# Minibinder variants against a Sharpea acyl-ACP thioesterase

An isoleucine set among arginines, on a strand of the acyl-ACP thioesterase from Sharpea, marked the site examined here. All complexes were computer models, so both the structures and the binding outcomes were predictions rather than measurements.

Target sequence: MIHRGWIMFQETYQIEFPDVDFMGNVKADVLFSKMSIVATKDAYQEHLYTDEMRGHYGWIVAKQSLIFQKPIRLDDTLTIRTDSHHSHPVIFPRSYQLIVGDEVVARGYSIWTLIDLKNRRIIRPKSLGLIVPEKDKMKEEPTTLFESKDVAFDRCIPVVYSDLDTNGHMNNTRYIAHAFDLLDMDYIKEHLCTKIEINYKKEVHYGSHLNLYHVMHDDCFHVEGYVDDEIRFIIEMTMKKI

Starting 76-residue minibinder: ERKLTRAERRAKKQRALEQLKREILEEFAADFRAALAKLPPGSGAAQKLIADYNEYVAALHKFYADMVERLVIVDN

Computed backbone of the complex, before any changes:
């Protein structure tokens, strides 16, 4: 019996047919969506998000990473554990453990900030009377990604109904799905994604056209998304030959 | 009434982001000065607070450089 007052927040999911790709591996956008859900629920538990904040204030993610030890497959029972870490005035790190069969098969990291939704301004939780608990430093953080001069244009896609979230902008996980769509099918069949890093730069509006650029350097697939010559996101996916 | 050029819209966004950064830094500096005033000058606690403050300021500058346009919506 563990005799302690604290256990990390966690949720357990069944990986089902809609969650996996044609090879039976869980789609990355599904994992990032579940990570956002558990982060939100833990924020409620920590009193860093409340029903009174809904529609007025929101936590947004600036950077994320996901590092795989093993792929997550159809029929797996996935448990995601999450914890917050030592913060700066407006910078809130969060870590995730993705667990299958008592083994950590992937680790995630994210950087969050709180905004006033009407004014689109960063605010400190202290300004709302929220109490941020003292925490240990996060051991690993998402990497800052930079624009590359080596990228080549791939395609232009319209931002459509199915891309949108409740804010009327493209959902962050849709960037990941679109980035994976740029990979050649024969390449995907021969490689596993072992690391995903994402930097979110600017929101993508309904009715916009998203211009996707890519370059492959060794095992790193680098993707940039633009609207009207302005960068919106950068994604890097490490792909290892099977 | 004249519509803003692309360059003018970008400059407006940059000014708005700089103003927001200044406001956050000013609030944080005020909190820092208040906390420092409660500590004996030159103490280990005061030295640690100064080091922590400098670390936080550097992190804020880096964060804003990384997120320069996401958090301010420029009205067209």

Each trial changed the binder and was compared with the parent sequence, meaning the best design up to that point.

Trial 1. Asp31Tyr/Tyr64Val was expected to reduce affinity and was dropped. The changes lay in helix 1 and helix 2, respectively. Neither this variant nor the starting binder could be placed reliably on the target, so contacts could not explain the result.

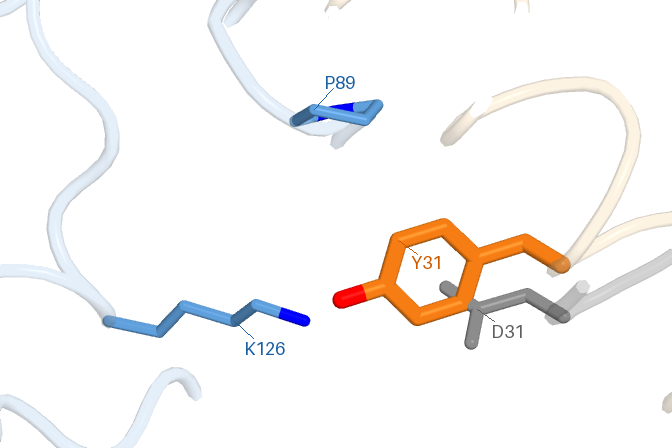
Asp31Tyr near target Pro89 and Lys126, with the old binder overlaid on the new pose, the old side chain gray, the new one orange and target residues blue. The close-ups each come from a single predicted structure, whose polar contacts are dashed; some don't hold up in repeat predictions, and the text doesn't count them.

Trial 2. With Phe28Glu/Lys62Glu, the modelled interaction got weaker. Each helix gained an acid, replacing an aromatic ring in helix 1 and a positive charge in helix 2. The binder's placement remained too uncertain to interpret, and the parent sequence stood.

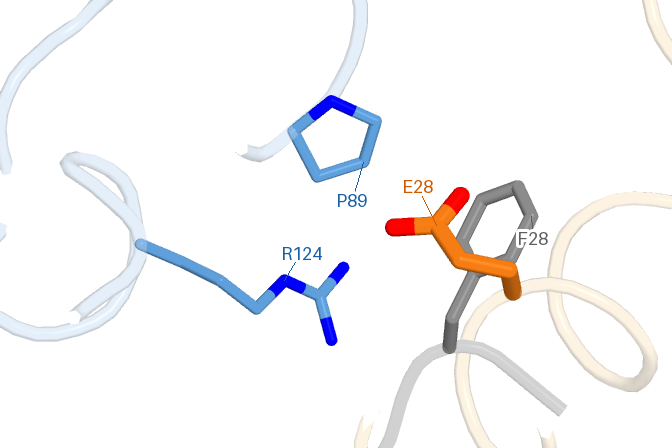
Phe28Glu beside target Pro89 and Arg124.

Trial 3. Tyr56Ser/Arg70Tyr was expected to enhance affinity greatly, and both helix 2 changes were kept. The binder now took a defined position: Ser56 lay against target His88 and hydrogen-bonded to it, while Tyr70 rested on target Ala62 and Lys201. A small hydroxyl may have fitted where a bulky ring could not, and tyrosine may have suited the lysine's surroundings better than arginine, but neither change was tested alone.

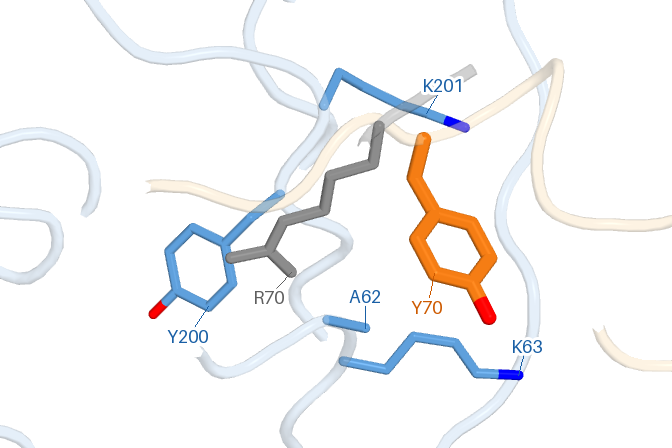
Arg70Tyr with target Ala62, Lys63, Tyr200 and Lys201, the old binder overlaid on the new pose.

Trial 4. Tyr64Phe made the modelled interaction stronger and was carried forward. In helix 2, tyrosine had only grazed target Val90 and Ile122, whereas phenylalanine settled against Val90. Removing the hydroxyl probably suited this nonpolar patch. Elsewhere, binder Asp66 gained a salt bridge to target Lys63, binder Arg10 lost one to target Glu147, and binder Tyr70 left target Ala62.

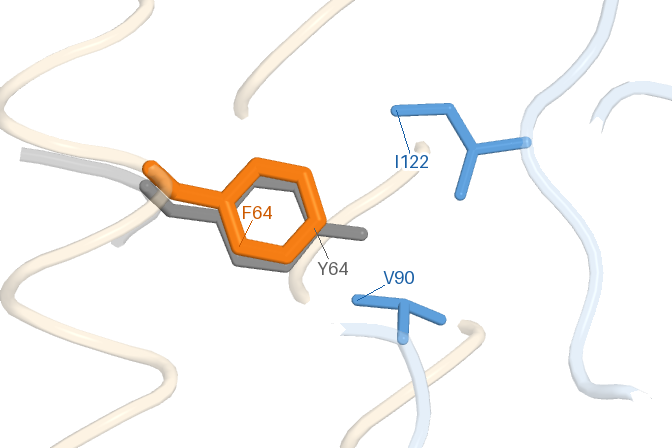
Tyr64Phe beside target Val90 and Ile122.

Trial 5. Leu17Phe/Leu20Asn was expected to enhance affinity and entered the parent sequence. In helix 1, position 17 had no lasting target contact before or after. Asn20 kept leucine's packing against target Arg121 and Ile122 and added a hydrogen bond to the Ile122 backbone, a plausible but unisolated source of the gain. Binder Arg10 also replaced Lys13 as the salt-bridge partner of target Glu230.

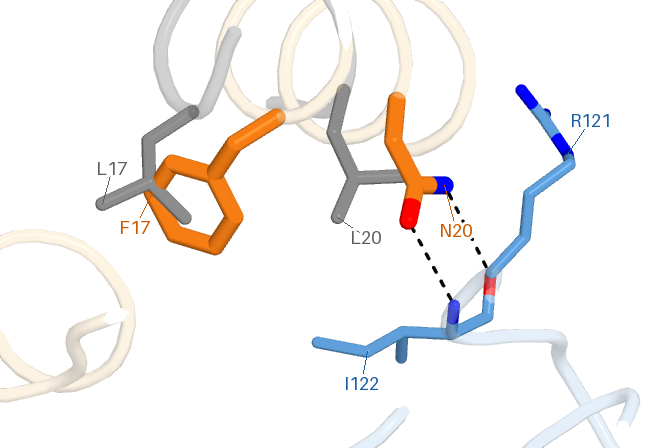
Leu17Phe/Leu20Asn with target Arg121 and Ile122.

Trial 6. Met67Ile left predicted affinity about the same and was not kept. Both the flexible methionine and the branched isoleucine merely brushed target Ala62 from helix 2.

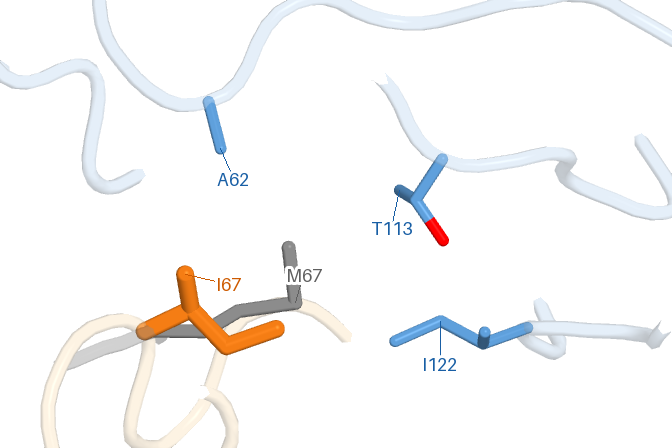
Met67Ile near target Ala62, Thr113 and Ile122.

Trial 7. After Val72Trp, the modelled interaction was essentially unchanged, so valine stayed. This helix 2 residue had skimmed target Arg120. The much larger indole also reached target Ile122, but both contacts were marginal.

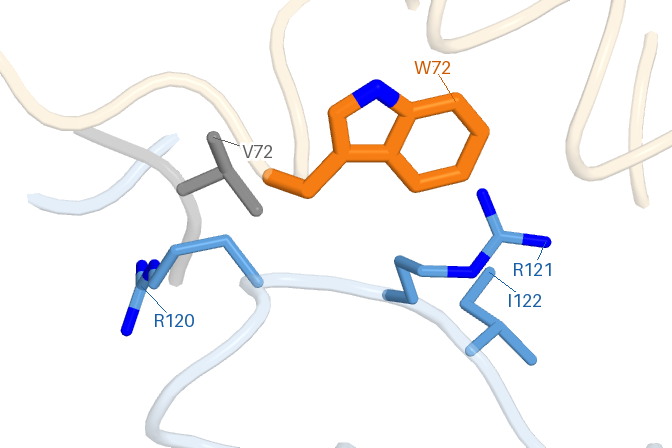
Val72Trp near target Arg120, Arg121 and Ile122.

Trial 8. Val68Tyr/Ile73Gly strengthened the modelled interaction, giving a new parent sequence. In helix 2, Tyr68 lost valine's faint contact with target Lys201. In the following loop, Ile73 had packed against target Lys202 and Glu203, while glycine only grazed Lys202 and Glu230. These losses did not explain the gain. Glycine's flexibility may have let the binder settle differently, since its Arg6 gained a salt bridge to target Glu230 and its Ile24 shifted from target Ile122 to Arg124.

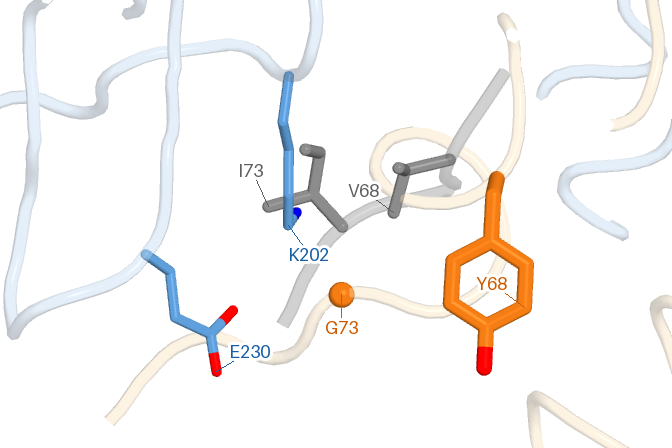
Val68Tyr/Ile73Gly with target Lys202 and Glu230, the old binder overlaid on the new pose.

Trial 9. Arg6His/Lys62Ala had little effect on expected affinity and was set aside. In helix 1, His6 replaced the salt bridge to target Glu230 with a hydrogen bond. In helix 2, alanine removed a hydrogen bond to target Thr144, along with a positive charge close to target Lys63. The losses and the relief of repulsion may have cancelled.

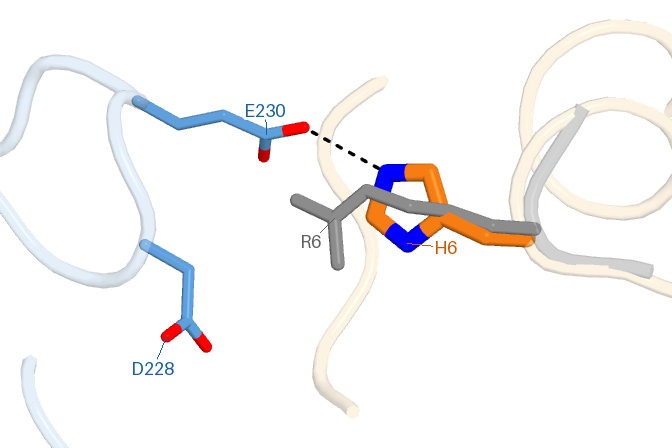
Arg6His near target Asp228 and Glu230.

Trial 10. With Leu60Asp, the modelled interaction held steady, and leucine was retained. The helix 2 leucine had lain against target Pro89 and Ile91; aspartate met Pro89 and Val90. A charge beside nonpolar residues is usually costly, but new packing by binder Ile24, Glu27 and Glu55 may have compensated.

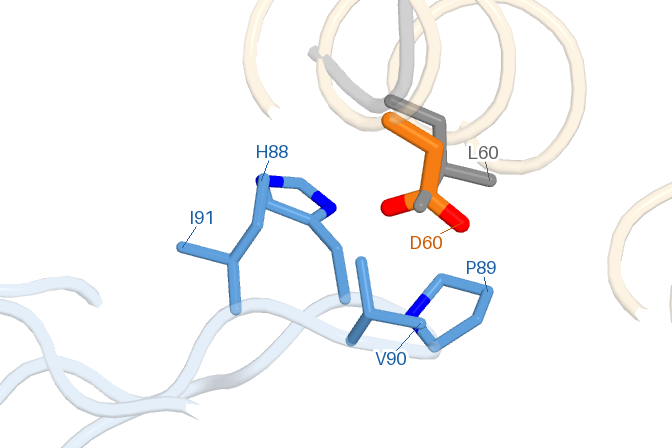
Leu60Asp with target His88, Pro89, Val90 and Ile91.

Trial 11. Arg6Asn was expected to leave affinity much as it was and was not adopted. The short, neutral side chain lost the salt bridge to target Glu230, while binder Glu69 gained contact with target Ile231. As in trial 9, that bridge appeared dispensable.

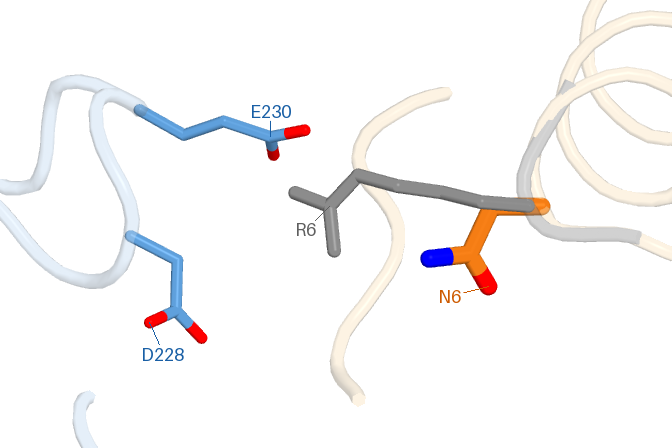
Arg6Asn near target Asp228 and Glu230.

Trial 12. Asp31Asn/Asp66Arg weakened the modelled interaction and was rejected. In helix 1, neutral Asn31 gave up salt bridges to target Arg124 and Lys126. In helix 2, Arg66 put a positive charge against target Lys63 where a salt bridge had been, although it hydrogen-bonded to target Thr144. Lost charge pairing was the likely cause, with each change's share unknown.

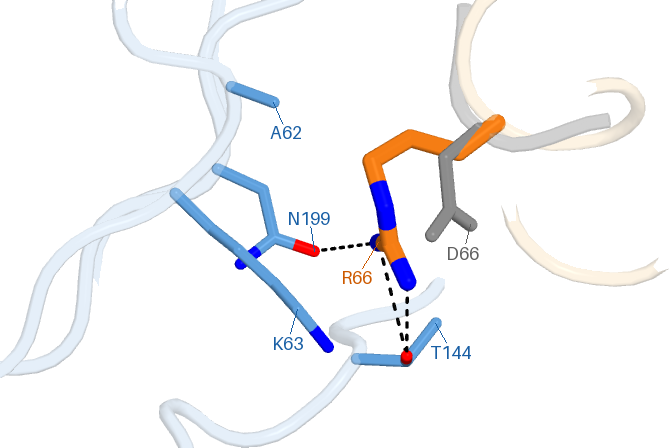
Asp66Arg with target Ala62, Lys63, Thr144 and Asn199.

Trial 13. Ile24Thr/Glu55Ser made no clear difference to predicted affinity, and the parent sequence stood. In helix 1, isoleucine had pressed on target Val90 and Arg124, while the smaller threonine only brushed Val90 and Ile122. In helix 2, Ser55 lost a salt bridge to target Lys137. New packing of binder Phe63 on target Ile122 may have offset these losses.

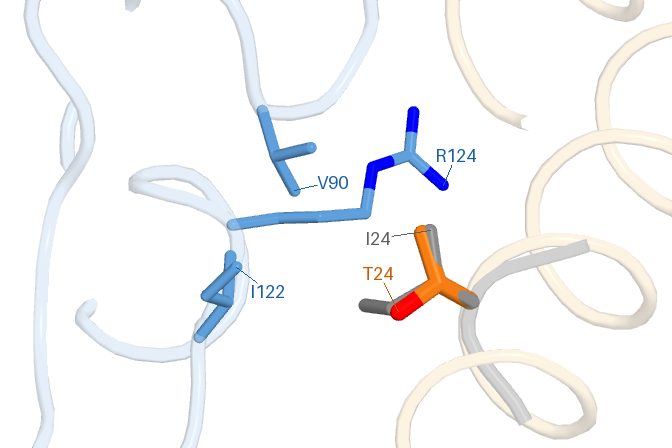
Ile24Thr near target Val90, Ile122 and Arg124.

Trial 14. Ala59Glu/Glu69Asn produced a modelled interaction of similar strength, and neither helix 2 change was kept. Asn69 removed a negative charge near target Glu230 and leaned on target Lys201. Glu59 kept alanine's contact with target His88 but approached target Glu141, perhaps trading one repulsion for another.

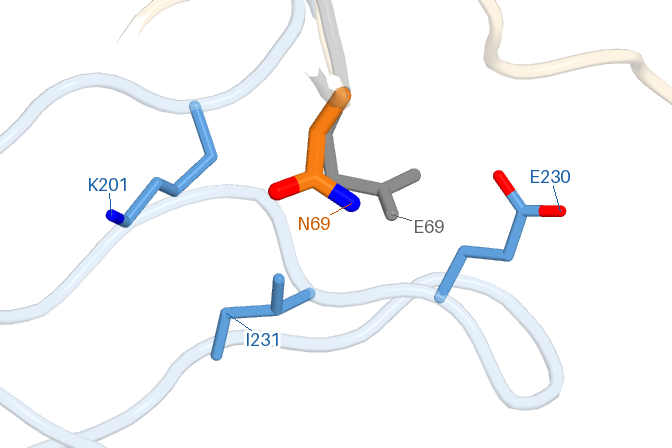
Glu69Asn with target Lys201, Glu230 and Ile231.

Trial 15. Arg33Glu/Leu71Phe was expected neither to enhance nor to reduce affinity, and was left out. Position 33 in helix 1 stayed off the interface. In helix 2, Phe71 extended leucine's contact with target Ile122 to Ile115, Arg120 and Arg121. However, binder Phe63 lost contact with target Ala62, so the larger ring may simply have redistributed the packing.

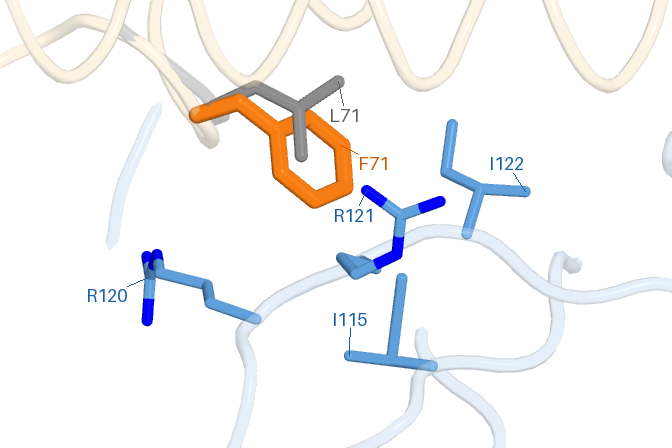
Leu71Phe with target Ile115, Arg120, Arg121 and Ile122.

Trial 16. Lys62Ile scarcely altered the modelled interaction, so lysine stayed. Isoleucine removed the like charge near target Lys63 but reduced the hydrogen bond with target Thr144 to a glancing contact, resembling the trade in trial 9.

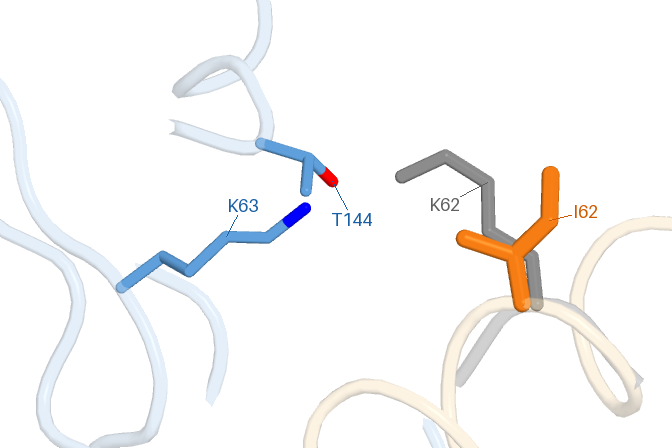
Lys62Ile near target Lys63 and Thr144.

Trial 17. With Tyr68Phe, expected affinity stayed level, and tyrosine was retained. Neither ring made a persistent target contact, which suggested that the hydroxyl mattered little here.

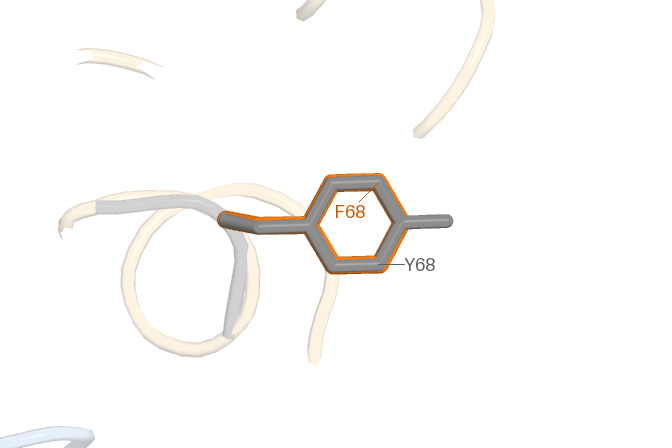
Tyr68Phe, with no target residue close enough to be drawn.

The best design overall came from trial 8 and carried Leu17Phe/Leu20Asn/Tyr56Ser/Tyr64Phe/Val68Tyr/Arg70Tyr/Ile73Gly. Its interface was modelled with confidence, and its predicted interaction was far stronger than that of the starting binder.

Final sequence: ERKLTRAERRAKKQRAFEQNKREILEEFAADFRAALAKLPPGSGAAQKLIADYNESVAALHKFFADMYEYLVGVDN

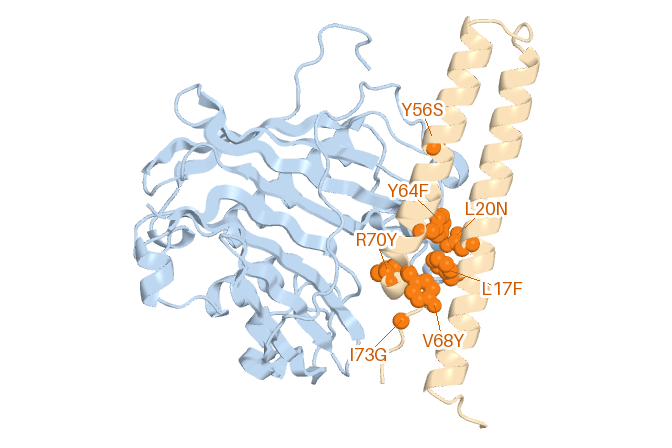
The whole final complex, with the target pale blue, the binder pale orange and side chains that differ from the start shown as orange spheres.

The predictions favored a nonpolar center on binder helix 2. In the final model, Phe63 covered target Ala62, Val90, Ile91, Ile111 and Thr113, while binder Phe64, Met67 and Leu71 gathered around target Ile122. At binder position 64, phenylalanine was preferred to tyrosine. The largest gain paired a small hydrogen-bonding residue at 56, beside target His88, with tyrosine at 70, which finally lay on target Ile60, Ile115 and Arg120. An amide at binder position 20, reaching the target Ile122 backbone, and glycine at binder position 73 were each favored as part of a pair.

Around this center, the models favored acids facing the target's basic residues, notably binder Asp31 opposite Arg124 and Lys126, and binder Asp66 opposite Lys63. They argued against neutralizing the first while reversing the second. Extra bulk at binder positions 71 and 72 brought no predicted benefit, and positions 6 and 62 tolerated varied side chains.